Shaping a minibinder against 6-carboxy-5,6,7,8-tetrahydropterin synthase

A glutamate sits on a surface strand of the bacterial enzyme 6-carboxy-5,6,7,8-tetrahydropterin synthase, with an arginine close by. This pair of opposite charges is part of the site covered by our 94-residue minibinder. The structures and binding changes described here are a computer model's predictions, and none has been observed experimentally.

The target's sequence: MAAYRVVVEKDYLVFAAGHFITYGDQCEGLHGHNYRARVEVEGELDENSYVFDFVTLKRIMRRLVDEIDHKMLLPLDNPFLELREANGEVEVRYRDRRYVFPRDDVVLLPIPNTTAEMLATYLAGRLKAELAQHGKGNLTALAVEVEESFGQSAWYREPLKP

The starting binder: GLDVIKMLRELHKYVKEKAPELGAFAITLEEDGKNSILIKIGPFPKKFAERLKELAEEFLEEKYGKYAYRVEAKYNEKKDGYQVLIFIDKEPKN

Here is the predicted structure of the unmutated complex.
């Protein structure tokens, strides 16, 4: 099984975002990171001897990162956070702790927690949908890395062929 | 009135059950006039957006039919992709 891998890691694939994580019986205080995304796509060569066009891959990733850049990331599926939208605001409660954000500052993500692992999983799911539209059956895997600080990152990897 | 977050959780569950291949999406919220909200989902490739629009319409008719709503799948040039737009009133039609 011959496989080639193309990699995109660019300084502009950064999203500055606020978040907090629930864990155990606690919730982190509000904070943020300058997250960095890196992507790998594996496959066989197509008729032009490419795995996937770098220009297209960079454009896709830039767009996905830009959607969550400069936002407060909230996990829609978190069972411990109470989320409420009203009066142009999103309110988040964890026990006796309460936060209120302008509606425009918030992105709701369909993940249970905003860990680096789940952000990588989210971006990979979006990338997978985009790659499917470029319609070439030569791709065999993808991976997304989300780095939350220097030397600390999480990878999500998924096969694209049975 | 409409509990927007609850509805969105239910919508995500419905989509995940019916079409898991659509499973990852970001949701943003905007004001749409007086007592309405605009929910933006995407962007997606065209076929994904059209499928999500169908599922959203099915979901809203089944679970939220007492509210006036409209769903569109519309290309956004700045985002280079299709967004699913849900316009929904926060008060029931009566």
């Amino acid at each position: 099984m011959a496989a080639y891998r193309v990699v995109v890691e660019k300084d502009y694939l950064v999203f500055a975002a606020g978040h907090f994580i629930t864990y155990g019986d606690q919730c982190e205080g509000l904070h943020g990171h300058n997250y960095r995304a890196r992507v790998e796509v594996e496959g066989e060569l197509d008729e032009n001897s490419y795995v996937f066009d770098f220009v297209t891959l960079k454009r896709i990733m830039r767009r996905l990162v830009d959607e969550i850049d400069h936002k407060m990331l909230l996990p829609l599926d978190n069972p411990f956070l109470e989320l409420r939208e009203a009066n142009g605001e999103v309110e988040v409660r964890y026990r006796d702790r309460r936060y209120v954000f302008p509606r425009d500052d918030v992105v709701l993500l369909p993940i249970p927690n905003t860990t680096a692992e789940m952000l990588a999983t989210y971006l990979a799911g979006r990338l997978k949908a985009e790659l499917a539209q470029h319609g070439k059956g030569n791709l065999t895997a993808l991976a997304v890395e989300v780095e939350e600080s220097f030397g600390q990152s999480a990878w999500y990897r998924e096969p694209l062929k049975p | 009135g409409l509990d927007v977050i609850k509805m969105l959780r239910e919508l995500h569950k419905y989509v995940k059950e019916k079409a898991p291949e659509l499973g990852a999406f970001a949701i943003t919220l905007e004001e749409d006039g007086k007592n309405s909200i605009l929910i933006k989902i995407g962007p997606f490739p065209k076929k994904f957006a059209e499928r999500l629009k169908e599922l959203a319409e099915e979901f809203l008719e089944e679970k939220y039919g007492k509210y006036a709503y409209r769903v569109e799948a519309k290309y956004n040039e700045k985002k280079d992709g299709y967004q699913v737009l849900i316009f929904i009133d926060k008060e029931p039609k009566n």

The pair is the target's E85 and R103. The site also includes a loop around L76, a strand carrying L108, and helices bearing R63, E67 and R126. Each candidate makes one change to the running best, which begins as the starting binder.

Is this binder improved by K79R? It appears not; predicted binding stays about the same. This binder loop residue hydrogen-bonds to the target's R63 through its backbone, which arginine does just as lysine did.

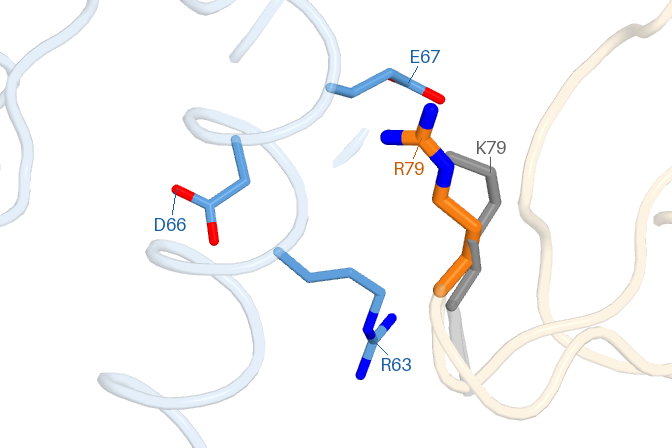
K79R near the target's R63, D66 and E67, with the old side chain in gray, the new one in orange and target residues in blue. These views use one predicted model apiece and draw its polar contacts as dashes; the text goes by what most predictions agree on, which may be fewer bonds.

Does V4R enhance binding? No, predicted binding is greatly diminished. Valine, in the binder's first helix, only grazes the target's E85. Arginine forms a salt bridge with it, but also brings positive charge near R103. Meanwhile the binder's A24, I27 and I37 lose packing against the target, which suggests that a large side chain here disturbs the wider fit.

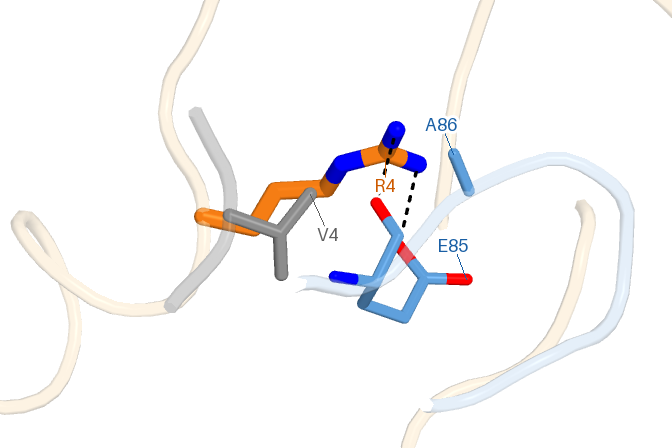
V4R beside the target's E85 and A86.

If K90Y is introduced, what happens to binding? It increases in the model, and this candidate becomes the running best. Lysine in this binder loop makes a salt bridge with the target's E85 while sitting near the like charge of R103. Tyrosine packs against E85 and hydrogen-bonds to both, as a hydroxyl can donate and accept. That fit may contribute to the gain, which comes even though the binder's D80 loses its salt bridge to the target's R59.

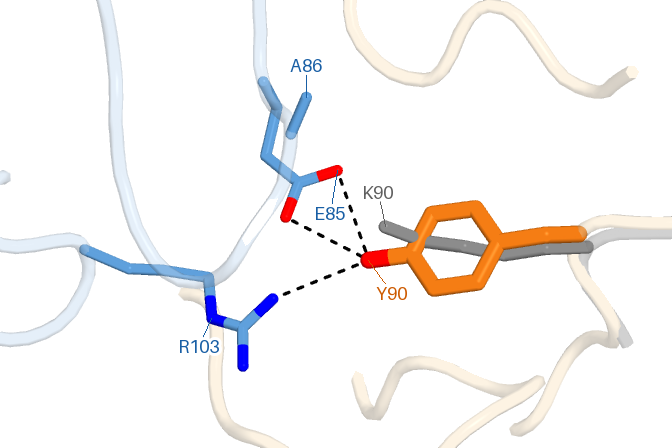
K90Y with the target's E85, A86 and R103.

Would ordering V4Y give us a better binder? No, a far worse one is predicted. In the running best, valine packs against the target's E85. Tyrosine hardly reaches it, and the binder's Y90 loses its own packing there. With both a charged and an aromatic replacement faring badly, size is the likely problem.

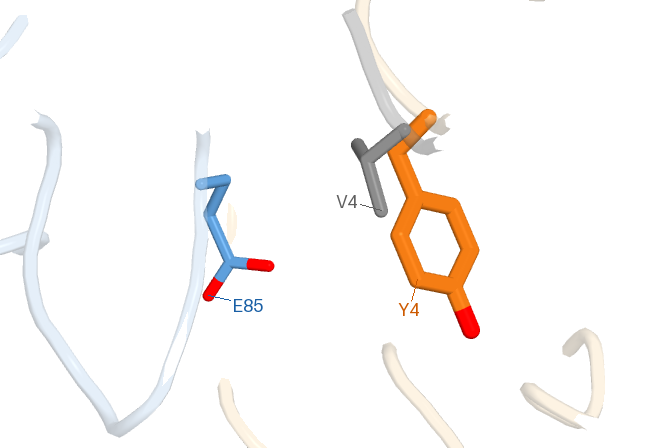
V4Y next to the target's E85.

Does G23N help, hurt or make no difference? It helps, by prediction, and is carried forward. Glycine in this binder loop brushes the target's G125, while asparagine brushes P110. Such faint contacts don't explain the gain.

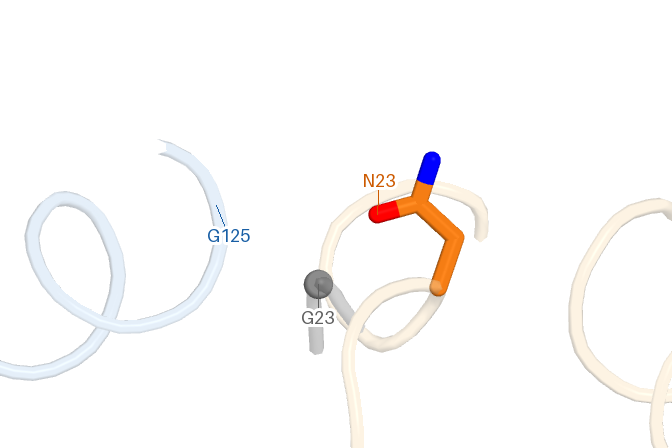
G23N near the target's G125.

Is L8V positive, negative or null for affinity? Null, the model suggests. Either side chain packs from the binder's first helix onto the target's L76, so a smaller hydrophobic group seems sufficient. The binder's R9 and H12 lose hydrogen bonds to the target's N78 backbone and D77, respectively, with no evident net cost.

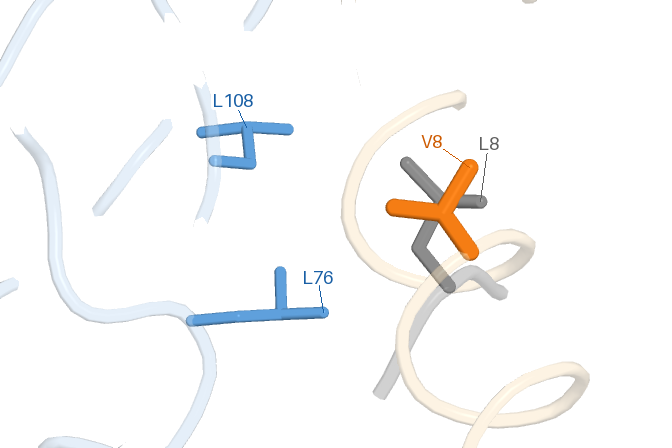
L8V with the target's L76 and L108.

Is the binder improved by E31G? It appears not; the prediction hardly moves. Glutamate on the binder's first strand could in principle pair with the target's R103, but here it makes only glancing contact, as does glycine. There is probably little to lose.

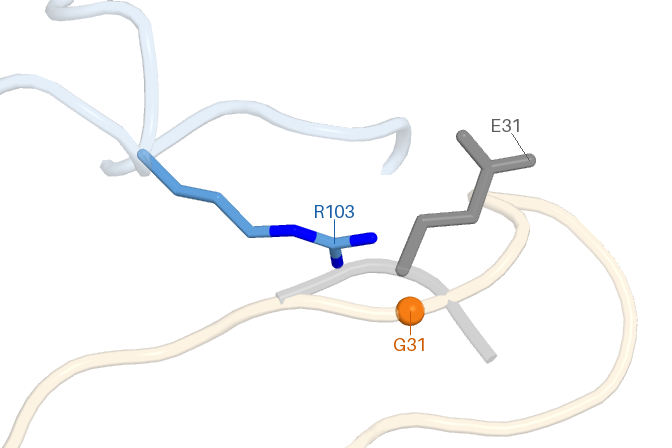
E31G near the target's R103.

Is binding enhanced by D80Q? No, it is computed to be essentially unaltered. In the running best, this aspartate on the binder's fourth strand forms a salt bridge with the target's R63. Neutral glutamine only skims R59 and R63. The bridge seems dispensable, perhaps because water competes well for surface charges.

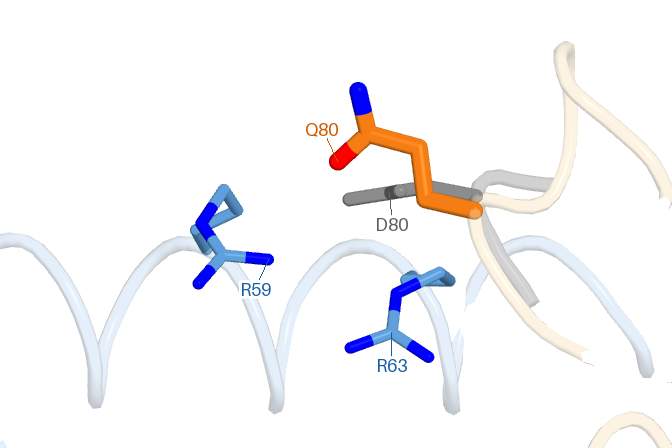
D80Q beside the target's R59 and R63.

What happens to binding with I27V? It stays put in the model. This residue on the binder's first strand makes a backbone-to-backbone hydrogen bond with the target's L108 and packs against it. Valine, likewise branched and well suited to strands, preserves both interactions.

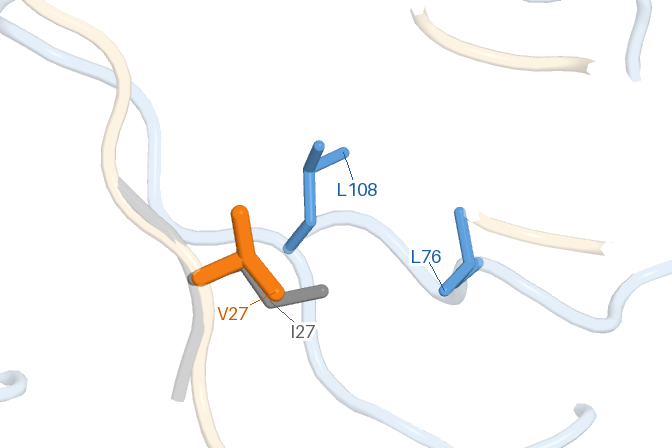
I27V with the target's L76 and L108.

Would ordering I37V get us a better binder? No, the prediction is for an equivalent one. Isoleucine on the binder's second strand packs against the target's E85, whereas the shorter valine just grazes R103. The binder's I5 picks up packing on E85, which may make up the difference.

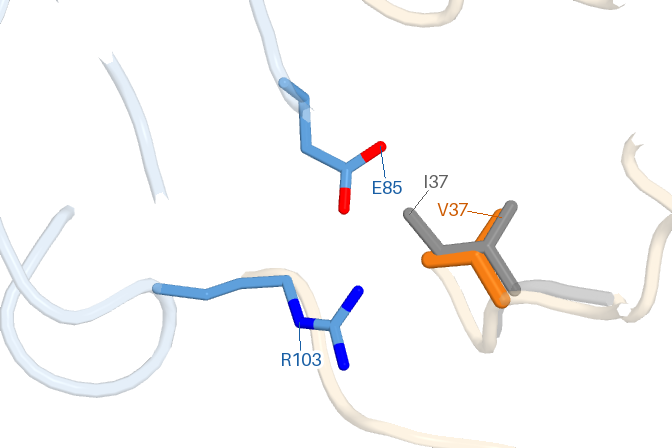
I37V near the target's E85 and R103.

Does Y90R help, hurt or leave things level? It is predicted to be neutral, so tyrosine stays. Arginine trades tyrosine's packing and hydrogen bonds for a salt bridge with the target's E85 and a like charge near R103. Lysine had that same arrangement, so removing repulsion can't by itself explain tyrosine's earlier gain. Arginine may be helped by a salt bridge that appears between the binder's E31 and the target's R103.

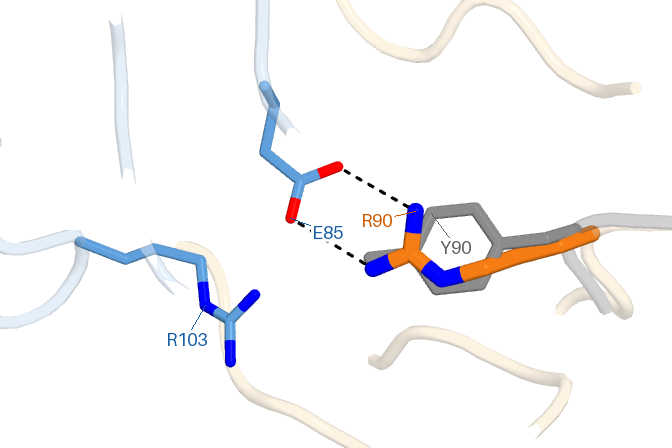
Y90R with the target's E85 and R103.

How does P45A rate for affinity: positive, negative or null? Most likely null, by the calculation. Proline in this binder loop rests on the target's E130 and Q133. Alanine keeps only the Q133 contact, suggesting that packing on E130 adds little.

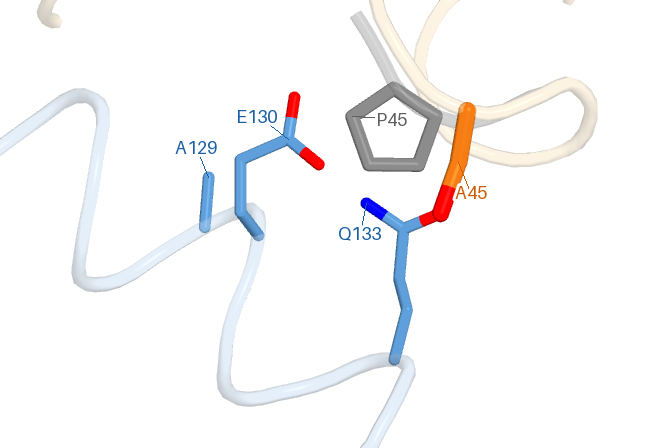
P45A beside the target's A129, E130 and Q133.

Is the binder improved by P43T? It appears so; predicted binding strengthens, and this is the new running best. Proline, in the same binder loop, packs on the target's E67 and hydrogen-bonds through its backbone to R126. Threonine keeps these contacts, adds side-chain hydrogen bonds to R63, E67 and R126, and makes a backbone bond to E67. Proline has neither a hydroxyl nor a backbone NH, so threonine plausibly suits this charged cluster better.

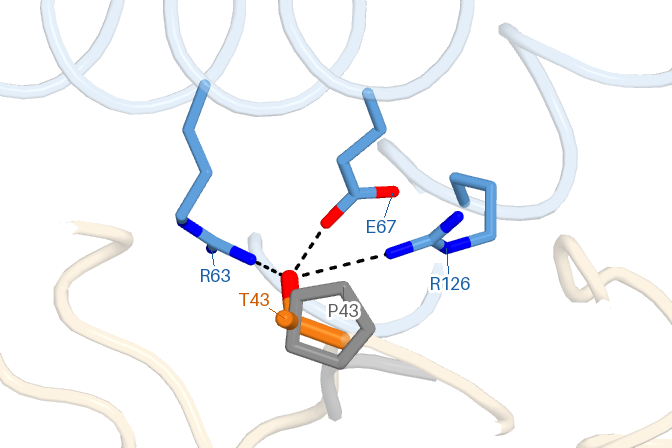
P43T among the target's R63, E67 and R126.

Is binding enhanced by R9K? No, the model leaves it much as it was. From the binder's first helix, arginine hydrogen-bonds to the backbone of the target's L76 and L81 and packs on L76. Lysine retains only the packing, so those bonds seem not to be essential.

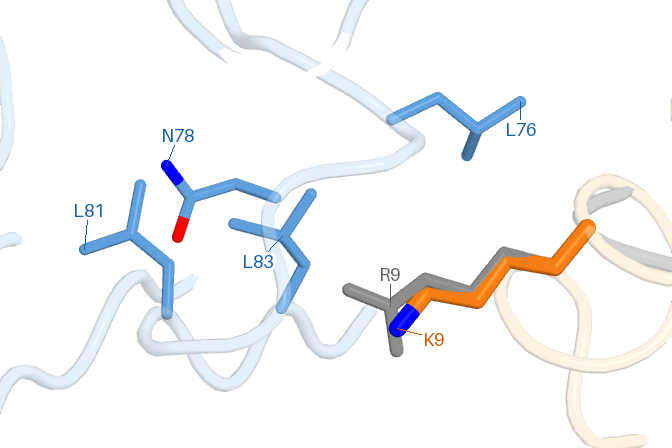
R9K with the target's L76, N78, L81 and L83.

If F44I goes in, what happens to binding? It is expected to hold steady. Phenylalanine in this binder loop lightly touches the target's R63, R126 and E130, and isoleucine touches only R126, just as lightly. The neighboring T43 loses its hydrogen bond to the target's R63, hinting that threonine's advantage doesn't rest on that bond alone.

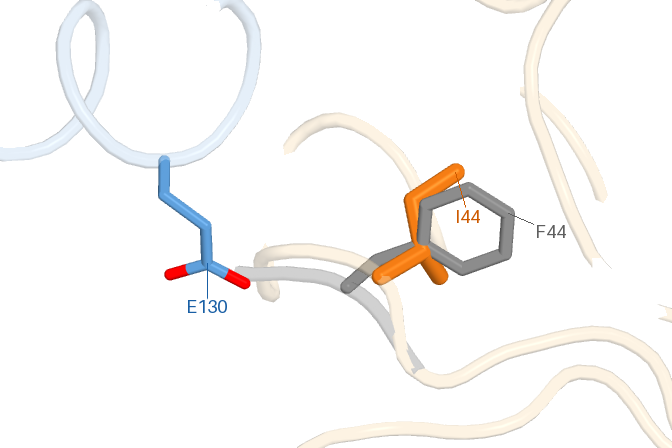
F44I near the target's E130.

The best design overall carries K90Y, G23N and P43T. It is predicted to bind far better than the starting binder, and the model is confident in its interface.

The final binder: GLDVIKMLRELHKYVKEKAPELNAFAITLEEDGKNSILIKIGTFPKKFAERLKELAEEFLEEKYGKYAYRVEAKYNEKKDGYQVLIFIDYEPKN

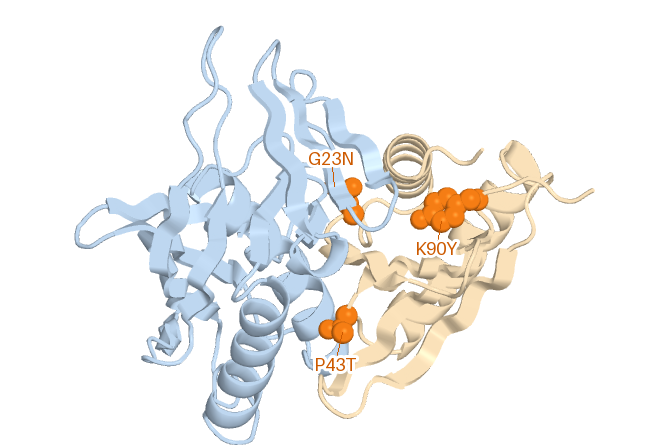
The final complex, with the target in pale blue, the binder in pale orange and the side chains that differ from the start as orange spheres.

So what does this target want? The predictions favor hydrogen-bonding side chains at its patches of mixed charge. At binder position 43, that means threonine facing the target's E67 and R126. At position 90 it means tyrosine spanning E85 and R103, though arginine does about as well. Asparagine is favored over glycine at position 23, for reasons the contacts leave open.

The rest of the modelled interface is largely packing. The binder's I5 lies on the target's strand from L83 to E85, L29 meets E85 and R103, and A24 and F48 rest on the helix bearing R126, though none of these is varied here. Binder positions 8 and 27 hold hydrophobic side chains against the target's L76 and L108, and valine serves at either.

The predictions are largely indifferent to the changes tried at binder positions 9, 31, 37, 44, 45, 79 and 80, even when a salt bridge or hydrogen bond disappears. What they clearly disfavor is bulk at position 4: keep a small side chain such as valine beside the target's E85, even if a larger one offers a salt bridge.